Biochemist: Which two sequences are we starting from? I have a mannose-6-phosphate isomerase-like protein of the cupin superfamily, from Clostridia, as the target: MNIYDCGDNPFVTNLKRETFFNNNFRTTRWTGANLQLTLMCIPPNSEIGLEMHPHLDQFLYIECGGGLMMMGNQKDYLKYQYNVSSQSAIIIPAGTWHNLKNNGCCDLKLFSIYAPPQHPFGTVHHTKFDSDNSGY

The starting binder is a nanobody: QVQLVESGGGLVQAGGSLRLSCAASGYTSSIFAVGWYRQAPGKERELVAGIRTRDGRAYYADSVKGRFTISRDNAKNTVYLQMNSLKPEDTAVYYCAAILSLIADDDYWGQGTQVTVSS

Computed backbone of the complex, before any changes:
Amino acid sequence: MNIYDCGDNPFVTNLKRETFFNNNFRTTRWTGANLQLTLMCIPPNSEIGLEMHPHLDQFLYIECGGGLMMMGNQKDYLKYQYNVSSQSAIIIPAGTWHNLKNNGCCDLKLFSIYAPPQHPFGTVHHTKFDSDNSGY
Amino acid sequence: QVQLVESGGGLVQAGGSLRLSCAASGYTSSIFAVGWYRQAPGKERELVAGIRTRDGRAYYADSVKGRFTISRDNAKNTVYLQMNSLKPEDTAVYYCAAILSLIADDDYWGQGTQVTVSS
Repeated sequence: MNIYDCGDNPFVTNLKRETFFNNNFRTTRWTGANLQLTLMCIPPNSEIGLEMHPHLDQFLYIECGGGLMMMGNQKDYLKYQYNVSSQSAIIIPAGTWHNLKNNGCCDLKLFSIYAPPQHPFGTVHHTKFDSDNSGY
Repeated sequence: QVQLVESGGGLVQAGGSLRLSCAASGYTSSIFAVGWYRQAPGKERELVAGIRTRDGRAYYADSVKGRFTISRDNAKNTVYLQMNSLKPEDTAVYYCAAILSLIADDDYWGQGTQVTVSS
């Protein structure tokens, strides 16, 4: 159970510290009506996974590490590709196919904001496998 | 109150190794983690390794992963940083810090120990 999801209460944190001390693939940190904050860690040679969210925008911010961000209008043709690193901000509009791959040798540490929320309150995915096999 | 004393710094040739020690006195169980930071002249202080108090799990910055190992001896209230395969860019003052929380920067700091890696 994730005891760190603060729900919709007023909330202040330090995201650089939070992401440094997070090794879960995904941990929801704050879940409200209109926004959801998550922490992510993507191990070397892994990825978030190809996906598209038709009804939300997603923001990603890289705290440590780097990778290849890919986006496009079609599932099998991610036309826009960017190398990202610390302090990179990524905005994924609704309806955009995307994936973030960690092609480096170290963990990729980031946080993500979904608007509106994507994952249930208190969600923890210890690994990408857990995320891929989640009913949520 | 927590007091931290670093030791083990010095001059070493590239490719060499050093082991830093951080001896704590007044240590409390309320500390979230013990971290090693480094600061080269003109640069910001950066967290390079941390060890979480509750479970002893270690965390590393990309620049040192695979080369540095943080460990803890609870009986001695001492945290170690084993630094292998040292490079000239590892040259910095290394600081031990007791990280009290994720929310605020109210850490306790040691005085620092100089590490110099010559080519």

Where do they meet?

Structural biologist: The site centres on a target helix bearing Arg17, Glu18, Phe20 and Phe21, with Asn23 in an adjoining loop. The nanobody surrounds target Phe21 with Phe32 and Ala33 from CDR1, framework Leu47, Tyr59 from CDR2, and Ile99 and Leu102 from CDR3. Binder Ser101 and Asp107 make polar contacts with target Arg17. Elsewhere, binder Asp62 rests against target Cys106, and binder Lys65 forms a salt bridge with the target's own Asp107.

Numbering is sequential along each chain, with no antibody scheme. These structures and binding effects are all model predictions, so experiments might disagree.

Biochemist: What happens with binder Leu102 to Trp together with Asp107 to Pro?

Structural biologist: Leu102 lies against target Arg17, Glu18 and Phe21, while Asp107 forms a salt bridge with Arg17. The pair of swaps is predicted to diminish binding, and no reliable pose emerges. Tryptophan may be too bulky, and proline removes a charge while constraining the loop, but their effects cannot be separated.

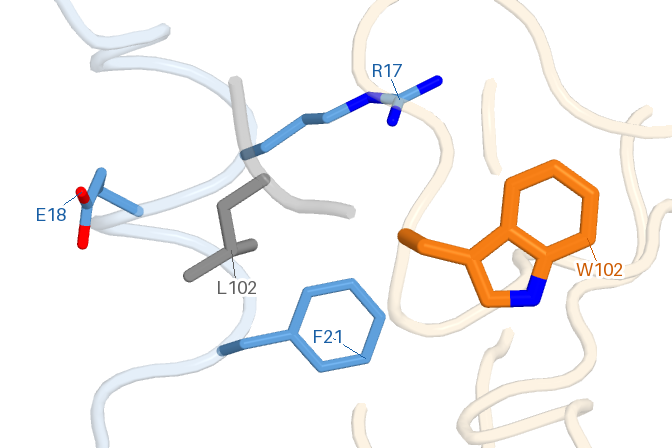
Binder Leu102 to Trp on the parent's pose, with the old side chain gray, the new one orange, and target Arg17, Glu18 and Phe21 blue. These views use one predicted model apiece and draw its polar contacts as dashes; the text goes by what most predictions agree on, which may be fewer bonds.

Biochemist: And Leu102 to Phe alone?

Structural biologist: This replaces the same leucine on the target helix and leaves binder Asp107 in place. Predicted affinity falls. The variant cannot be placed with confidence, so I can only infer that a rigid ring fits this surface less well than an aliphatic chain.

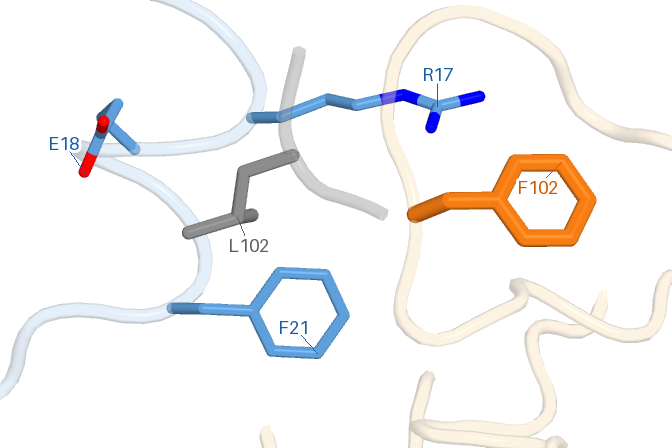
Leu102 to Phe, overlaid on the parent's pose beside target Arg17, Glu18 and Phe21.

Biochemist: What about something small there, Leu102 to Ser?

Structural biologist: Again the leucine's contacts with target Arg17, Glu18 and Phe21 are at stake. Serine is predicted to diminish binding. Its contacts are uncertain, but a short polar group probably cannot cover the phenyl ring and the carbon stems of the two charged residues.

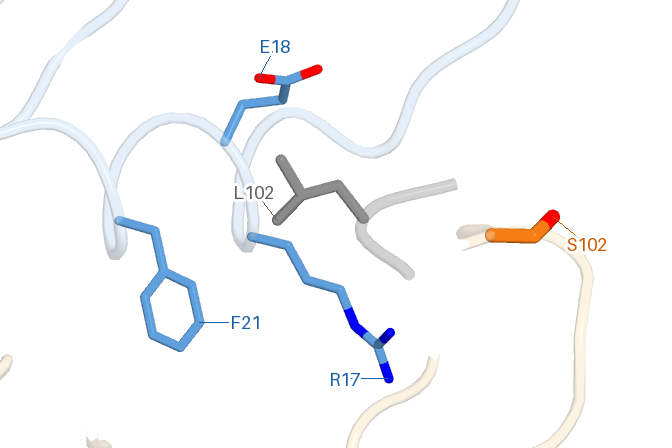
Leu102 to Ser on the parent's pose, near target Arg17, Glu18 and Phe21.

Biochemist: How does binder Asp107 to Asn fare?

Structural biologist: The aspartate pairs with the positive charge of target Arg17. With asparagine, predicted affinity falls, and the binding geometry is unresolved. Because the amide is nearly the same size but neutral, this suggests that the charge itself matters.

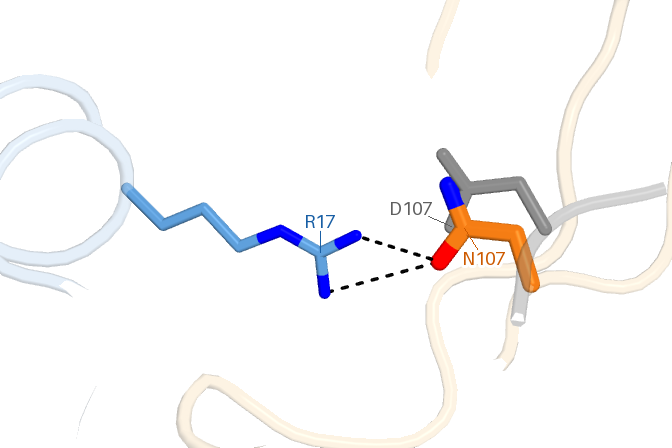
Binder Asp107 to Asn, with target Arg17.

Biochemist: Suppose we combine Tyr59 to His with Ile99 to Pro.

Structural biologist: Tyr59 spans target Phe20, Phe21 and Asn23, and Ile99 also touches Phe21. This variant is predicted to diminish binding, so the starting design remains the parent sequence. There is no trustworthy pose to inspect. Either swap could loosen the enclosure around Phe21, and proline could also distort CDR3.

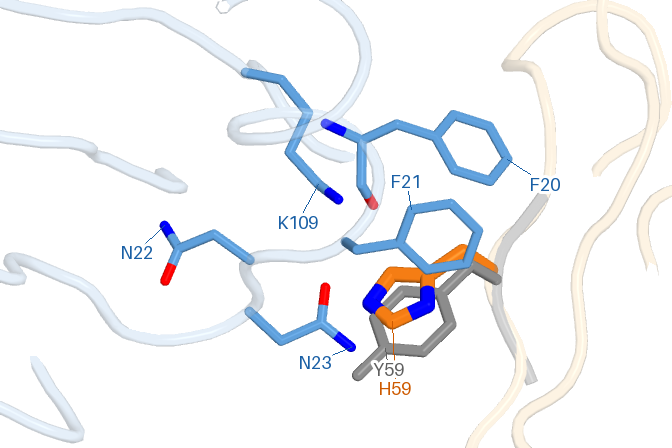
Tyr59 to His, laid onto the parent's pose near target Phe20, Phe21 and Asn23.

Biochemist: What does Arg57 to Lys do?

Structural biologist: Arg57, in CDR2, only grazes target Asn23. Predicted affinity rises, and this variant becomes the parent sequence. The lysine keeps the positive charge but makes no lasting contact with the target, so the contacts do not explain the gain.

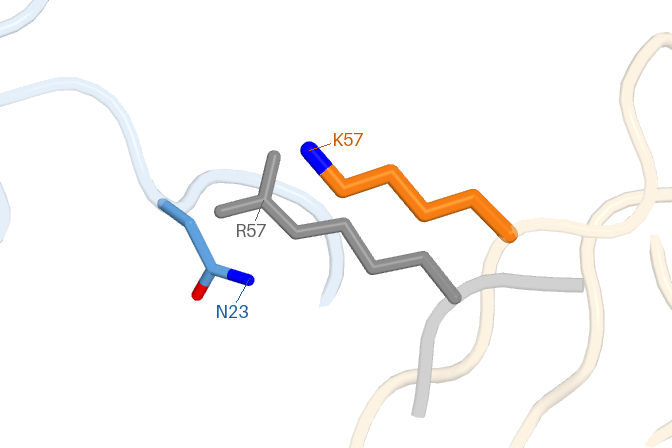
Arg57 to Lys, with target Asn23.

Biochemist: From that parent, what about Tyr59 to Gln plus binder Asp107 to Gly?

Structural biologist: The tyrosine covers target Phe20, Phe21 and Asn23, and the aspartate holds target Arg17. Predicted affinity falls steeply, with no dependable arrangement of the complex. Glycine cannot form the salt bridge, a plausible cost given the asparagine result, though the glutamine may contribute.

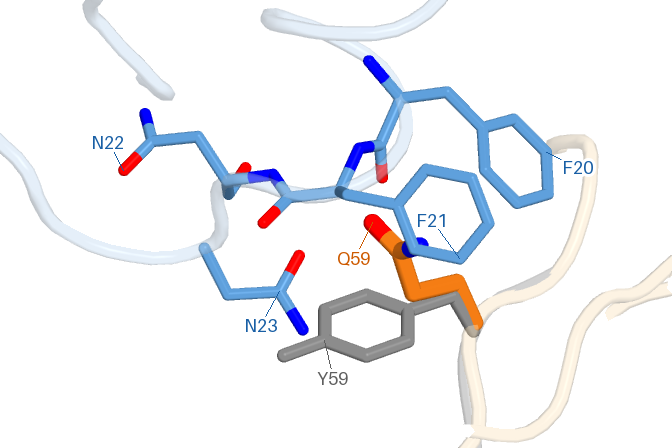
Tyr59 to Gln on the parent's pose, beside target Phe20, Phe21 and Asn23.

Biochemist: And Leu102 to Tyr with binder Asp107 to Glu?

Structural biologist: In this parent, Leu102 rests on target Arg17 and Glu18, and Asp107 still pairs with Arg17. Together the swaps are predicted to diminish binding greatly. The new contacts are unclear. Tyrosine may share phenylalanine's apparent shape problem, while glutamate keeps the charge but could misplace it with its extra carbon.

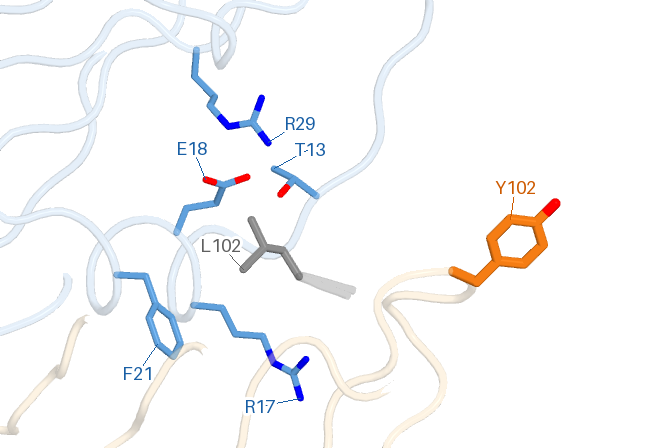
Leu102 to Tyr, superimposed on the parent's pose near target Arg17, Glu18 and Phe21.

Biochemist: What comes of Lys57 to Pro?

Structural biologist: Lys57 has no stable partner on the target. With proline, predicted affinity falls sharply, and the pose is uncertain. No lost side-chain contact accounts for that. Proline restricts the backbone and removes its amide hydrogen, so it may disturb how CDR2 presents neighbouring residues.

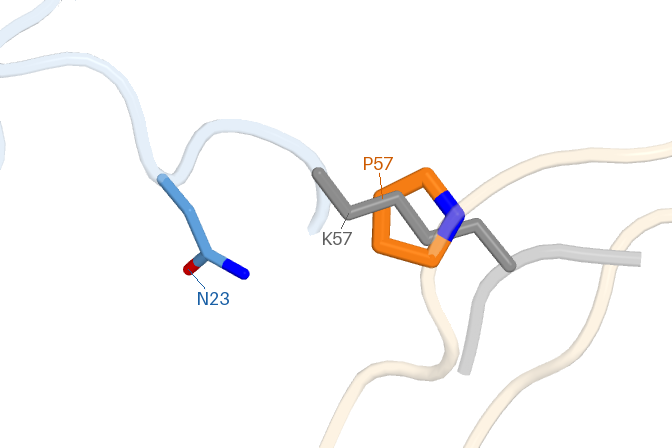
Lys57 to Pro on the parent's pose, with target Asn23.

Biochemist: How about Phe32 to Leu alongside Leu102 to His?

Structural biologist: Binder Phe32 touches target Phe21, and Leu102 meets target Arg17 and Glu18. The combination is predicted to diminish binding severely and yields no convincing pose. Losing an aromatic neighbour of Phe21 could hurt, as could putting a polar ring at 102. This variant cannot tell us which.

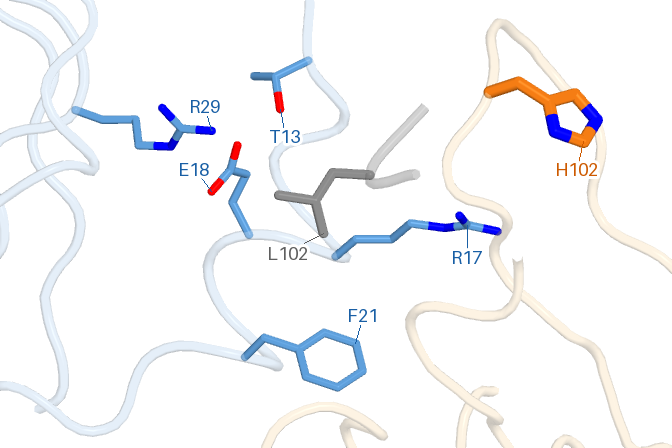
Leu102 to His, overlaid on the parent's pose by target Arg17, Glu18 and Phe21.

Biochemist: What is the effect of Ile99 to Tyr?

Structural biologist: Ile99 sits against target Phe21. There is a large fall in predicted affinity. Without a reliable structure the reason is an inference, but a long phenolic side chain probably lacks room where the compact, branched isoleucine fits.

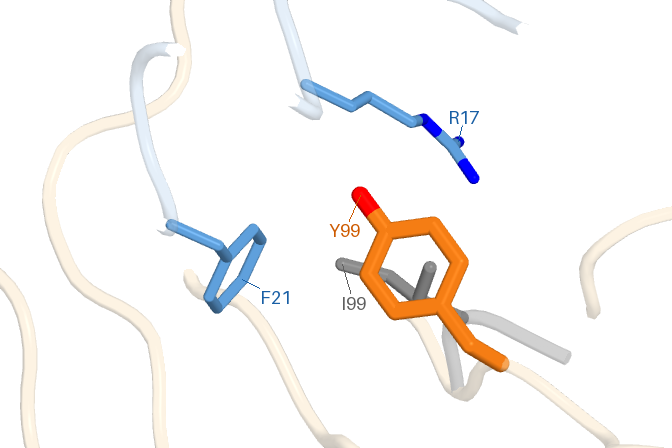
Ile99 to Tyr on the parent's pose, with target Arg17 and Phe21.

Biochemist: And Leu102 to Thr?

Structural biologist: This exchanges the leucine lying along target Arg17 and Glu18. Predicted affinity falls a long way, leaving the parent sequence unchanged. The variant's placement is unresolved, but threonine, like serine, may be too short and polar to cover that patch.

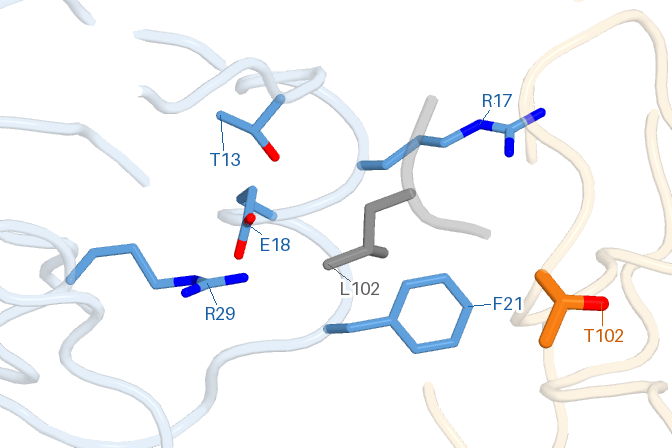
Leu102 to Thr, laid onto the parent's pose beside target Arg17, Glu18 and Phe21.

Biochemist: What about Arg54 to Ala with Leu102 to Met?

Structural biologist: In the current parent, Arg54 of CDR2 leans on target Tyr4 and hydrogen-bonds to it, while Leu102 contacts target Arg17 and Glu18. The variant is predicted to boost binding, and both swaps enter the parent sequence.

Ala54 has no persistent target contact. Met102 lies against target Arg17, Glu18 and Phe21, and its backbone hydrogen-bonds to that of target Asn14. Binder Arg52 also comes to rest on Phe21. A flexible, unbranched methionine may follow the helix surface better than rings or short side chains, although neither swap is tested alone, so the credit stays with the pair.

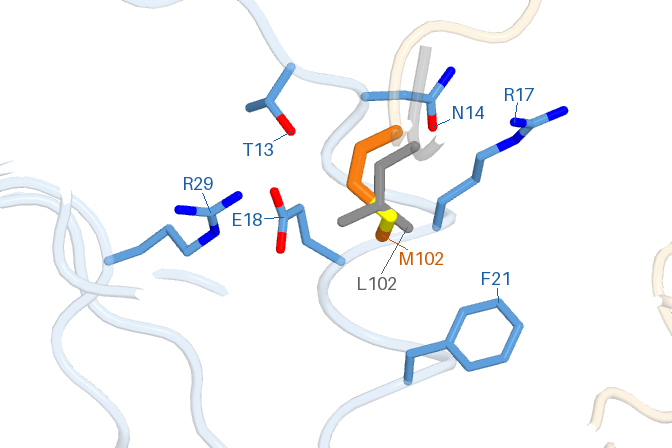
Leu102 to Met, with target Asn14, Arg17, Glu18 and Phe21.

Biochemist: How does Ser101 to Gly compare with that parent?

Structural biologist: Ser101 hydrogen-bonds to target Arg17 through its own backbone. The swap is predicted to diminish binding. Glycine keeps that bond, so the contacts offer no explanation. Perhaps the added flexibility makes CDR3 costlier to hold in its bound shape.

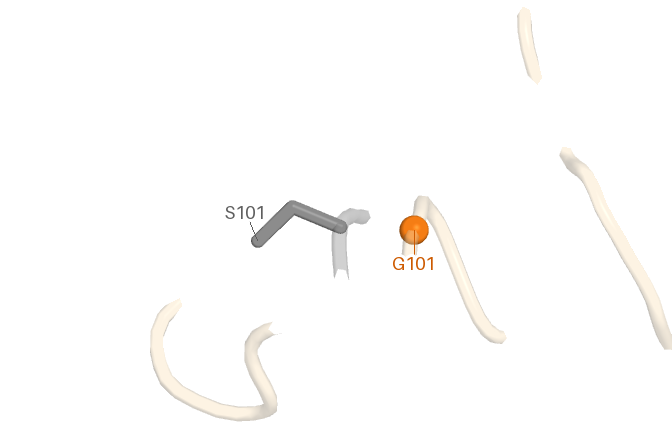
A close view of binder Ser101 to Gly.

Biochemist: What happens with Ile99 to Phe?

Structural biologist: Ile99 now touches both Arg17 and Phe21 on the target. Predicted affinity falls heavily, and no clear pose is found. Since phenylalanine and tyrosine both do badly here, the bulk or shape of the ring is a likelier cause than tyrosine's hydroxyl.

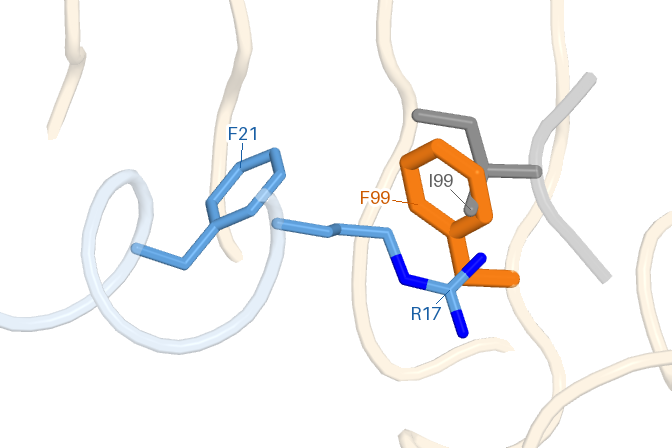
Ile99 to Phe, with target Arg17 and Phe21.

Biochemist: And Tyr59 to Asn?

Structural biologist: The tyrosine still lies across target Phe20, Phe21 and Asn23. Asparagine is predicted to boost binding and joins the parent sequence. It keeps contact with Phe20 and adds a hydrogen bond to target Lys109. Meanwhile, binder Arg52 gains a hydrogen bond to the backbone of Phe21, and binder Lys57 settles against Asn23.

The smaller residue may let CDR2 sit closer while supplying a well-placed acceptor for Lys109. Histidine and glutamine at 59 each come with a second swap, so their individual effects remain unknown.

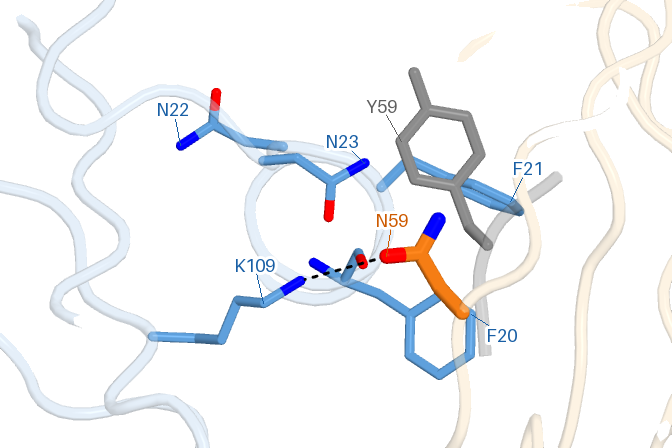
Tyr59 to Asn, with target Phe20, Phe21, Asn23 and Lys109.

Biochemist: What about Arg52 to Glu together with Asn59 to Lys?

Structural biologist: Arg52 rests on target Phe21 and bonds to its backbone, while Asn59 touches target Phe20 and bonds to Lys109. Predicted affinity falls sharply, so neither swap is kept. Glu52 still touches Phe21, and Lys59 reaches Phe20, Phe21 and Asn23, but both hydrogen bonds disappear, as does binder Lys57's contact with Asn23.

Glutamate cannot donate to a backbone carbonyl, and lysine cannot accept from Lys109 and may repel it. Packing alone apparently does not replace that polar matching.

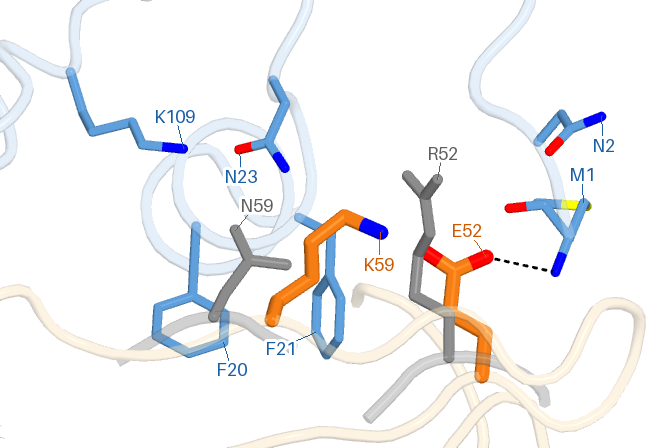
Asn59 to Lys and Arg52 to Glu, with target Phe20, Phe21, Asn23 and Lys109.

Biochemist: Where does that leave the design?

Structural biologist: The best overall carries Arg54 to Ala, Arg57 to Lys, Tyr59 to Asn and Leu102 to Met. Its predicted affinity is far above that of the starting design, and its interface is modelled with moderate confidence.

Its sequence is: QVQLVESGGGLVQAGGSLRLSCAASGYTSSIFAVGWYRQAPGKERELVAGIRTADGKANYADSVKGRFTISRDNAKNTVYLQMNSLKPEDTAVYYCAAILSMIADDDYWGQGTQVTVSS

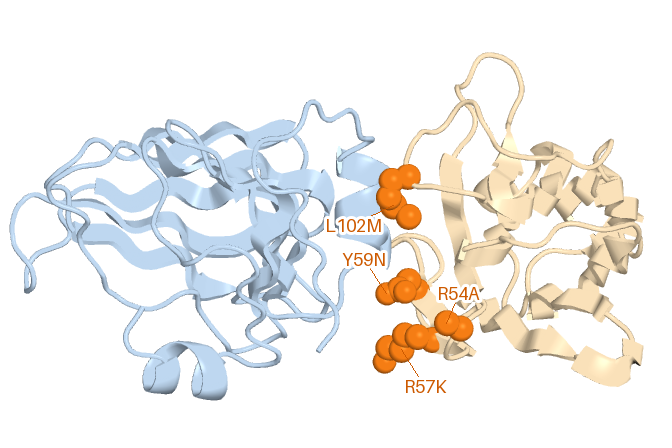
The whole final complex, with the target pale blue, the binder pale orange, and side chains that differ from the start as orange spheres.

Biochemist: So what does this target want from a binder?

Structural biologist: The predictions favor a close, largely nonpolar fit around target Phe21, supplied by binder Phe32, Ala33, Leu47 and Ile99, with Leu47 also covering Phe20. For target Arg17, they favor a negatively charged aspartate at binder 107, accompanied in the best design by hydrogen bonds from binder Tyr37 and the Ser101 backbone.

At binder 102, the preference is for an aliphatic chain long enough to lie along target Arg17 and Glu18: leucine, or methionine as it appears with Ala54. In CDR2, it is for a small amide at 59 facing target Lys109, an arginine at 52 donating to the Phe21 backbone, and lysine at 57.

The predictions argue against aromatic rings at binder 99 or 102, short polar residues at 102, removing the charge at 107, and combining an acid at 52 with a lysine at 59. They also disfavor proline at 57 and glycine at 101, where backbone behaviour may matter more than side-chain contact.